Side-chain substitutions in a minibinder directed at a ribonuclease P protein

The target was the protein component of ribonuclease P from Herpetosiphon aurantiacus, part of the enzyme that trims the 5′ leader from precursor tRNA. Its modelled binding site combined an apolar patch of tryptophan, proline and alanine with an arginine-rich border.

Target sequence: MQRSQRLRSPRDFRRVREGGRTWSHPLLVLSVAPARANRVRCGIVVRKSLGTAVERNRYKRQVREATRLVYDQIRPGWDVIFIVRAGFRTAAWEQIQQAVSRLLQQAQLWHDREQPSQEDRHG

Starting binder of 67 residues: PPDLIDEEEDLFFLYFFLRQLEGDSKDPELRRKAAELIEEVRRILRERSGSPFEEMDKQISDVIAVQ

Folding the sequences together gives this model.
């Protein structure tokens, strides 16, 4: 996930965490708030109690990668935060991917993006 | 780093917060006050943003309705 796609400032994190709308999954919590048009920024929160610094960085990387795979299917104009839960520590990669996608769909931030060439959507 | 964009983003966030407050609050007076502020902020956002605001407002409604 590119640096421009990351939520970075403490103010922006606080705004989304405290004023955003939330959905829960056993692995992750998603919080969302409107942002500047034509972009999506993603932040990841891992509490210190979930592991060592090395472990917490690994969890952040896994969430970033899962989000990167679906980035173009996220409605533009939103800042989102994923908060890692204890169950994440033992989750398989496929479960992490599914958690990210399901939360975005539940939040109504998932949309069919324009398919540039046809992979299979001819009709 | 333009503060104009940050100011508009803050207004969208305030609008989103007020819409959530109106929808979620059980206090009728708080809901009424939120509705008044929503209309005031909506007017400002329509003037400043126009079509981009209308698109975001629809998305905000979708997001708020699913809880």
């Amino acid at each position: 996930m590119q640096r421009s796609q990351r939520l970075r400032s403490p103010r922006d994190f606080r705004r989304v965490r405290e004023g955003g709308r939330t959905w829960s999954h056993p692995l992750l919590v998603l919080s969302v708030a409107p942002a500047r048009a034509n972009r999506v920024r993603c932040g990841i929160v891992v509490r210190k109690s979930l592991g060592t610094a090395v472990e917490r960085n690994r969890y952040k990387r896994q969430v970033r990668e899962a989000t990167r795979l679906v980035y173009d299917q996220i409605r533009p104009g939103w800042d989102v935060i994923f908060i890692v839960r204890a169950g994440f520590r033992t989750a398989a990669w496929e479960q992490i991917q599914q958690a990210v996608s399901r939360l975005l769909q539940q939040a109504q931030l998932w949309h069919d993006r324009e398919q540039p060439s046809q992979e299979d959507r001819h009709g | 780093p333009p503060d104009l964009i940050d100011e508009e983003e803050d207004l969208f966030f305030l609008y989103f917060f007020l819409r959530q407050l109106e929808g979620d609050s059980k206090d009728p007076e708080l809901r009424r006050k939120a509705a008044e502020l929503i209309e005031e902020v909506r007017r400002i956002l329509r003037e400043r943003s126009g079509s981009p605001f209308e698109e975001m407002d629809k998305q905000i409604s979708d997001v708020i309705a699913v809880q």

The binder initially met the site with its first and third helices. All structures and effects described here were computed, and none was confirmed by experiment. Each mutant was compared with the parent sequence, meaning the best design up to that point.

1. The binder was altered by Phe16Ile, and its predicted grip on the target was thereby loosened. In the first helix, Phe16 had rested against target Gly20, Ala33, Pro34 and Trp78. The mutant could not be placed reliably, but a shorter, branched side chain probably covered this patch less well than a flat ring. Phe16 was retained.

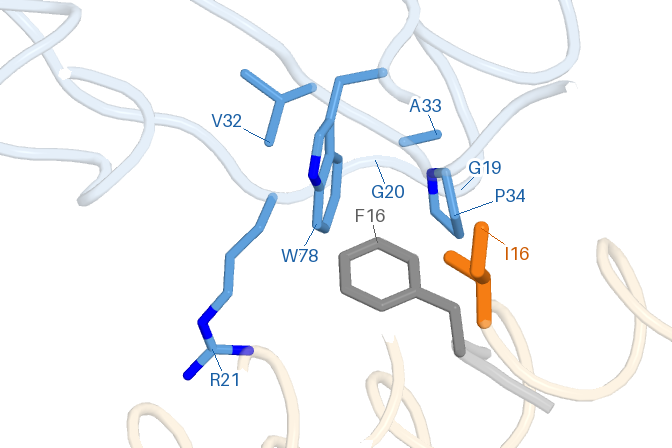
Phe16Ile on the parent pose near target Ala33, Pro34 and Trp78, with the old side chain gray, the new one orange and target residues blue. Throughout, dashed lines are the polar contacts of just the one model drawn; a bond that most other predictions lack is treated as absent in the text.

2. Assessment of Asp10Tyr suggested poorer binding to the target. Asp10, in the first helix, had formed salt bridges with target Arg11 and Arg15, which a neutral tyrosine could not reproduce. That loss was the likely cause, although no dependable complex emerged. Aspartate was kept.

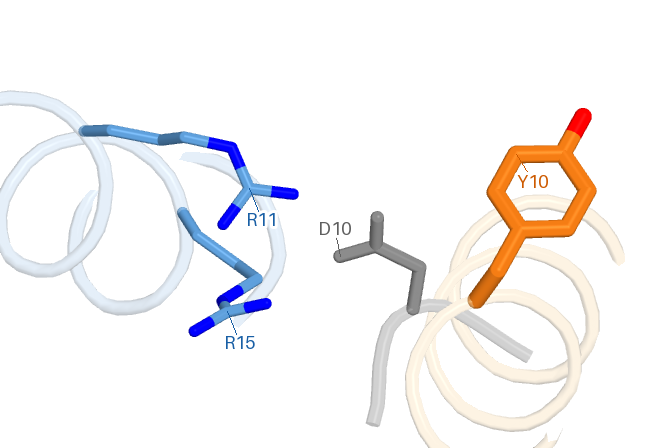
Asp10Tyr on the parent pose beside target Arg11 and Arg15.

3. With Phe13Glu + Phe16Asp, the binder was expected to bind less avidly. Phe13 had lain against target Arg15, Gly19 and Ala33, one helical turn from the binder's Phe16. The mutant's position was uncertain, and it was discarded. Burying carboxylates on this largely apolar surface was presumably costly despite the nearby arginines, though neither substitution could be blamed alone.

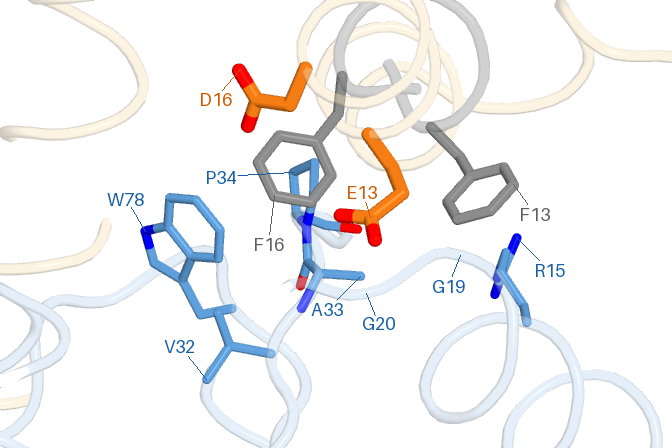
Phe13Glu + Phe16Asp on the parent pose with target Arg15, Ala33, Pro34 and Trp78.

4. Ile5Thr tightened the binder's predicted grip. Ile5, in the N-terminal loop, had made no persistent contact, and threonine only grazed target Arg36. A small polar residue may have suited this charged edge, but so faint a contact explained little. Thr5 entered the parent sequence.

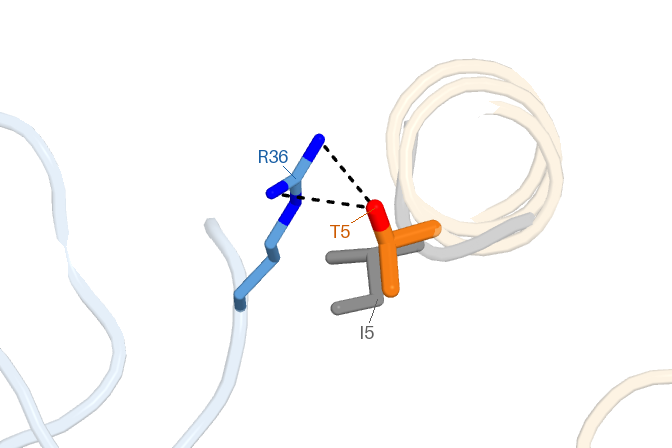
Ile5Thr beside target Arg36.

5. Modelling Phe17Arg + Val66Ala suggested far better binding. Phe17 had lacked a stable partner, whereas Arg17 reached from the first helix to hydrogen-bond with the backbone of target Glu18 and lie against Gly19. In the third helix, Ala66 kept valine's contacts with target Trp23 and Gln108 and added Ala107, perhaps because a smaller residue allowed closer approach. Other contacts shifted, and binder Asp10 lost its salt bridge to target Arg15. Both substitutions were carried forward, their separate contributions unresolved.

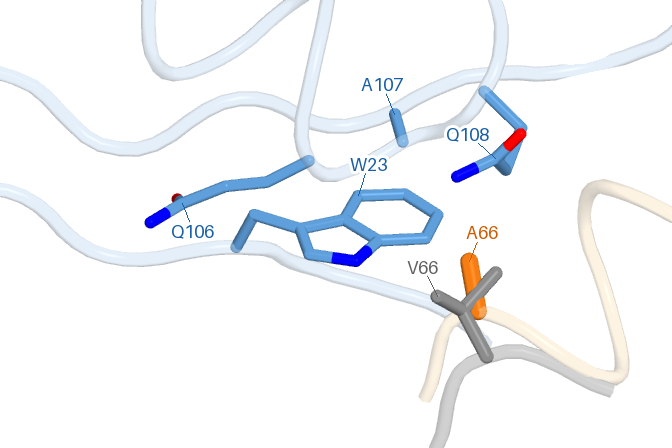
Val66Ala among target Trp23, Ala107 and Gln108.

6. With Gly23His + Asp62Arg, the binder was predicted to bind more avidly. His23, in the first helix, brushed target Arg21, where glycine had made no lasting contact. In the third helix, Arg62 still touched target Gln108 but replaced a salt bridge to target Arg75 with a close approach of like charges. Binder Phe16 gained contact with target Arg21, yet the contacts did not readily explain the improvement. The pair joined the parent sequence.

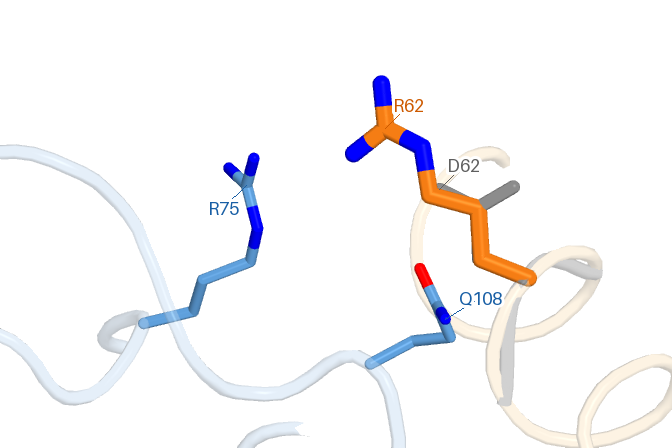
Asp62Arg near target Arg75 and Gln108.

7. The binder was altered by Leu4Gln, which left its computed grip about as it was. Neither residue engaged the target consistently from this loop position, so the added polarity apparently mattered little. Leu4 remained.

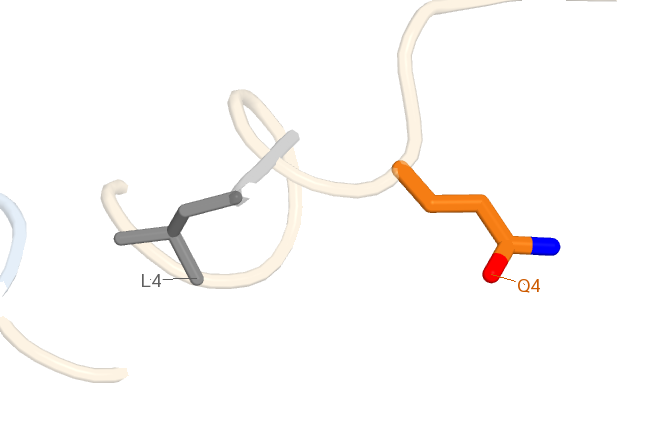
Leu4Gln, with no target residue near enough to be drawn.

8. Evaluation of Glu9Tyr pointed to better predicted binding. Glu9, in the first helix, had formed salt bridges with target Arg15, Arg39 and Arg41, but also sat near the target's acidic Asp12 and Asp79. Tyrosine instead lay against target Arg15, Pro34, Ala35 and Arg36 and hydrogen-bonded to the Pro34 backbone. The binder's loop engaged too, Asp3 pairing with target Arg39 while the Leu4 and Thr5 backbones bonded to target Arg36. These contacts and relief of repulsion plausibly outweighed the lost salt bridges, and Tyr9 was adopted.

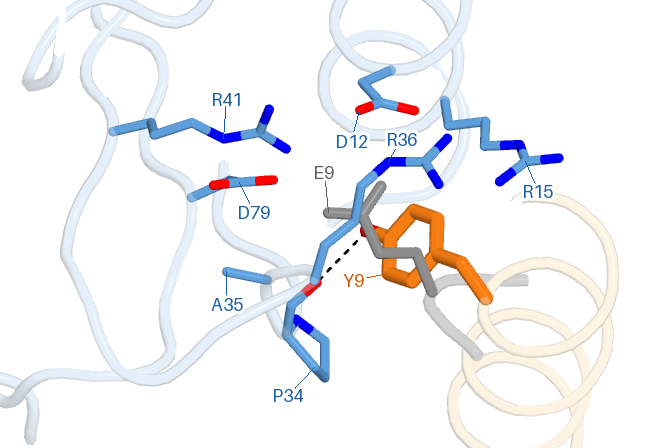
Glu9Tyr among target Asp12, Arg15, Pro34, Arg36 and Asp79.

9. With Gln59Leu, the binder was expected to bind far less avidly. Gln59, in the third helix, had both touched and hydrogen-bonded to target Trp78. Leucine offered similar bulk without the amide, which suggested that the polar interaction mattered, although the mutant had no trustworthy bound model. Glutamine was kept.

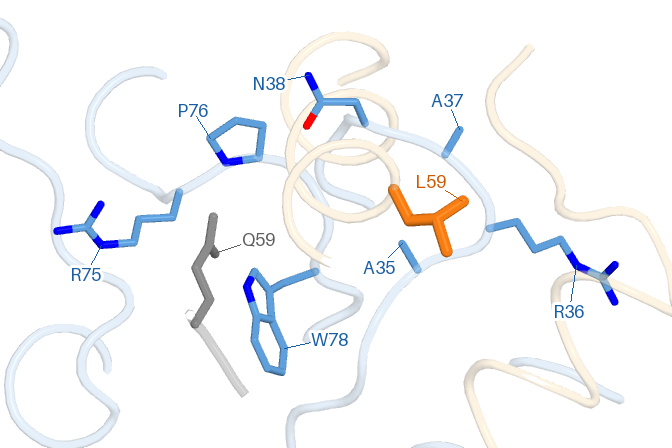
Gln59Leu on the parent pose near target Arg75, Pro76 and Trp78.

10. Asp3Glu + Gln20Trp loosened the modelled grip. Glu3 preserved the loop's salt bridge to target Arg39. In the first helix, Trp20 still leaned on target Arg21 but lacked glutamine's hydrogen bonds to that residue and the target Gly19 backbone, while binder Tyr9 and Phe12 lost their packing against target Pro34. The tryptophan seemed the likelier cause but was not tested alone. Neither substitution was kept.

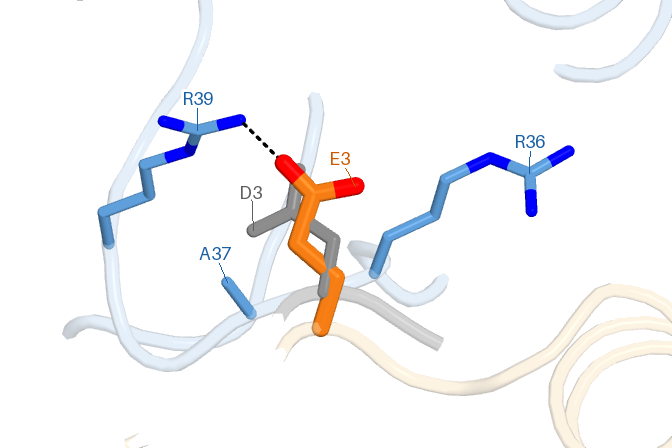
Asp3Glu near target Arg36, Ala37 and Arg39.

11. Modelling Leu4Ala + Ile64Lys suggested far poorer binding. Leu4 had by now rested on target Arg36, and Ile64, in the third helix, on target Arg21, each also hydrogen-bonding through its backbone. Alanine offered less surface and lysine may have been repelled by the arginine, but the effects were not separated and the bound geometry was unclear. The parent sequence stood.

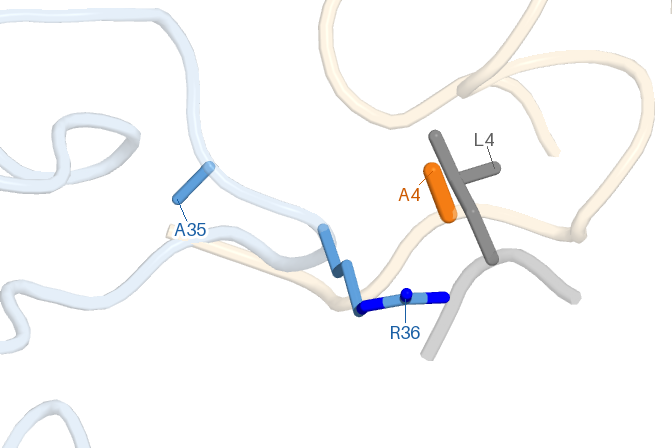
Leu4Ala on the parent pose beside target Ala35 and Arg36.

12. With Arg17Ile, the binder was predicted to bind much as before. Isoleucine touched target Gly19 as arginine had, implying that a positive charge was dispensable here in this background. Arg17 stayed.

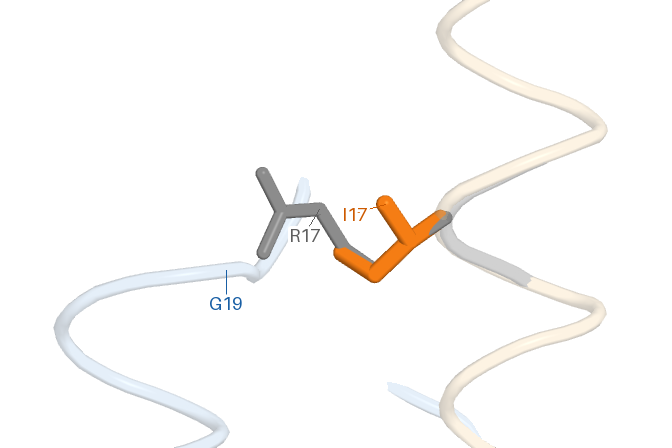
Arg17Ile beside target Gly19.

13. The binder was altered by Phe16Val + His23Asn, and its predicted grip was greatly loosened. Phe16 had spanned target Ala33, Pro34 and Trp78, whereas valine reached only Pro34. Asn23 lost histidine's marginal contact with target Arg21, and binder Arg17 and Gln20 disengaged from target Gly19. Loss of the ring fitted the earlier results at position 16, although Asn23 may have contributed. Both were rejected.

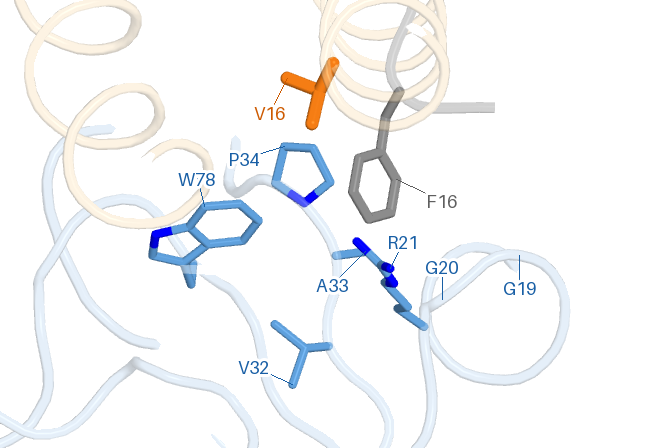
Phe16Val with target Gly19, Ala33, Pro34 and Trp78.

14. Modelling Arg62Thr suggested essentially unchanged binding. Threonine removed the like charge beside target Arg75 and touched target Gln108, which binder Ala66 ceased to contact. Position 62 thus appeared not to need arginine specifically, but the parent sequence was left as it was.

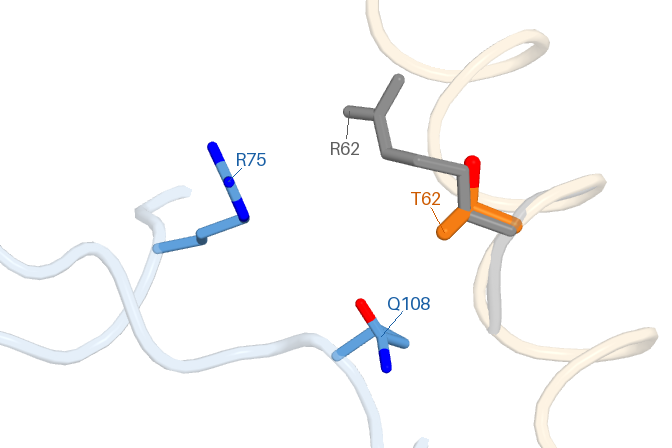
Arg62Thr near target Arg75 and Gln108.

15. With Phe16Ile, now made in the current parent sequence, the binder was expected to bind far less avidly. Again no reliable placement emerged. The intervening gains had apparently not made the ring's coverage of target Ala33, Pro34 and Trp78 redundant, and Phe16 was retained.

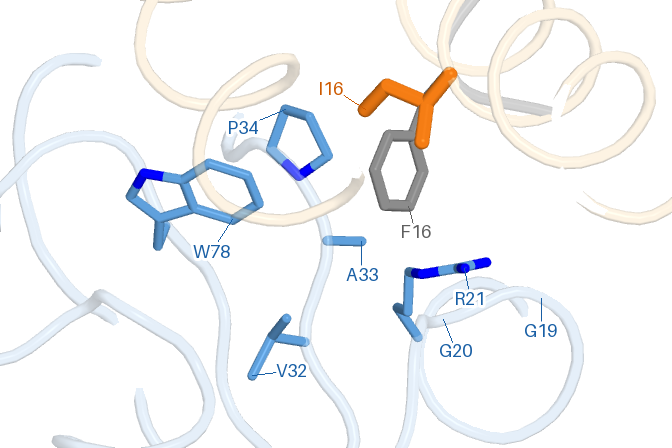
Phe16Ile on the current parent pose near target Ala33, Pro34 and Trp78.

16. Asp24Asn + Met56Leu weakened the computed grip. Asp24, in the first helix, had formed a salt bridge with target Arg21, and Met56, in the third, had lain across target Pro34, Gly77 and Trp78. Neither replacement maintained contact, probably because asparagine lacked the charge and leucine the reach. Either loss could have been responsible, and the mutant was set aside.

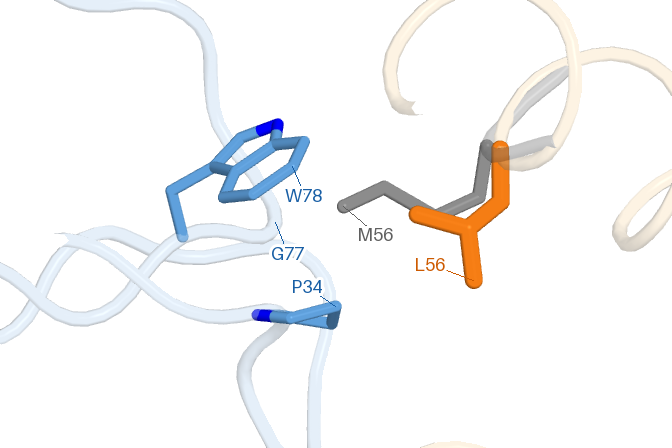
Met56Leu near target Pro34, Gly77 and Trp78.

The best design overall was mutant 8, which carried Ile5Thr + Glu9Tyr + Phe17Arg + Gly23His + Asp62Arg + Val66Ala. Its interface was modelled with confidence, and its predicted binding was far better than that of the starting binder.

Final sequence: PPDLTDEEYDLFFLYFRLRQLEHDSKDPELRRKAAELIEEVRRILRERSGSPFEEMDKQISRVIAAQ

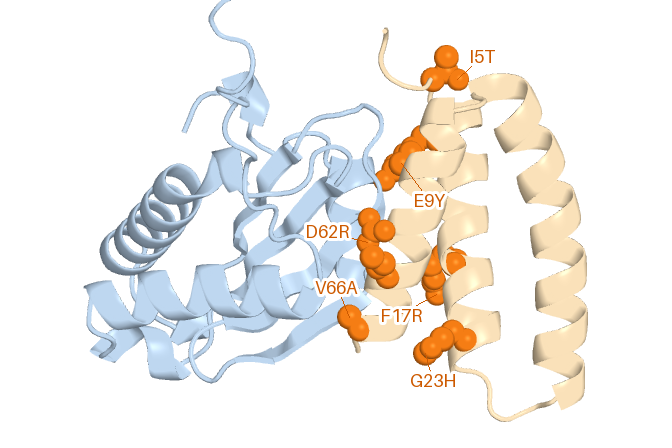
The final complex, with the target pale blue, the binder pale orange and side chains differing from the start as orange spheres.

The predictions favored a binder that covered the apolar patch around target Ala33, Pro34 and Trp78, using aromatic rings at binder positions 9, 13 and 16, supported by Met56, Ile60 and Val63. The evidence was clearest for Phe16 and Tyr9. Around this core they favored Gln59 as a hydrogen-bonding partner for target Trp78 and Asp10 opposite target Arg11 and Arg15. Paired substitutions gave less direct support to Gln20, Asp24 and Ile64 around target Arg21, Leu4 against target Arg36, and a small residue at binder position 66. Binder positions 17 and 62 tolerated uncharged replacements. The models disfavored shrinking or charging the central rings and removing well-placed polar partners, and the target's many arginines did not make an acidic side chain the preferred choice everywhere.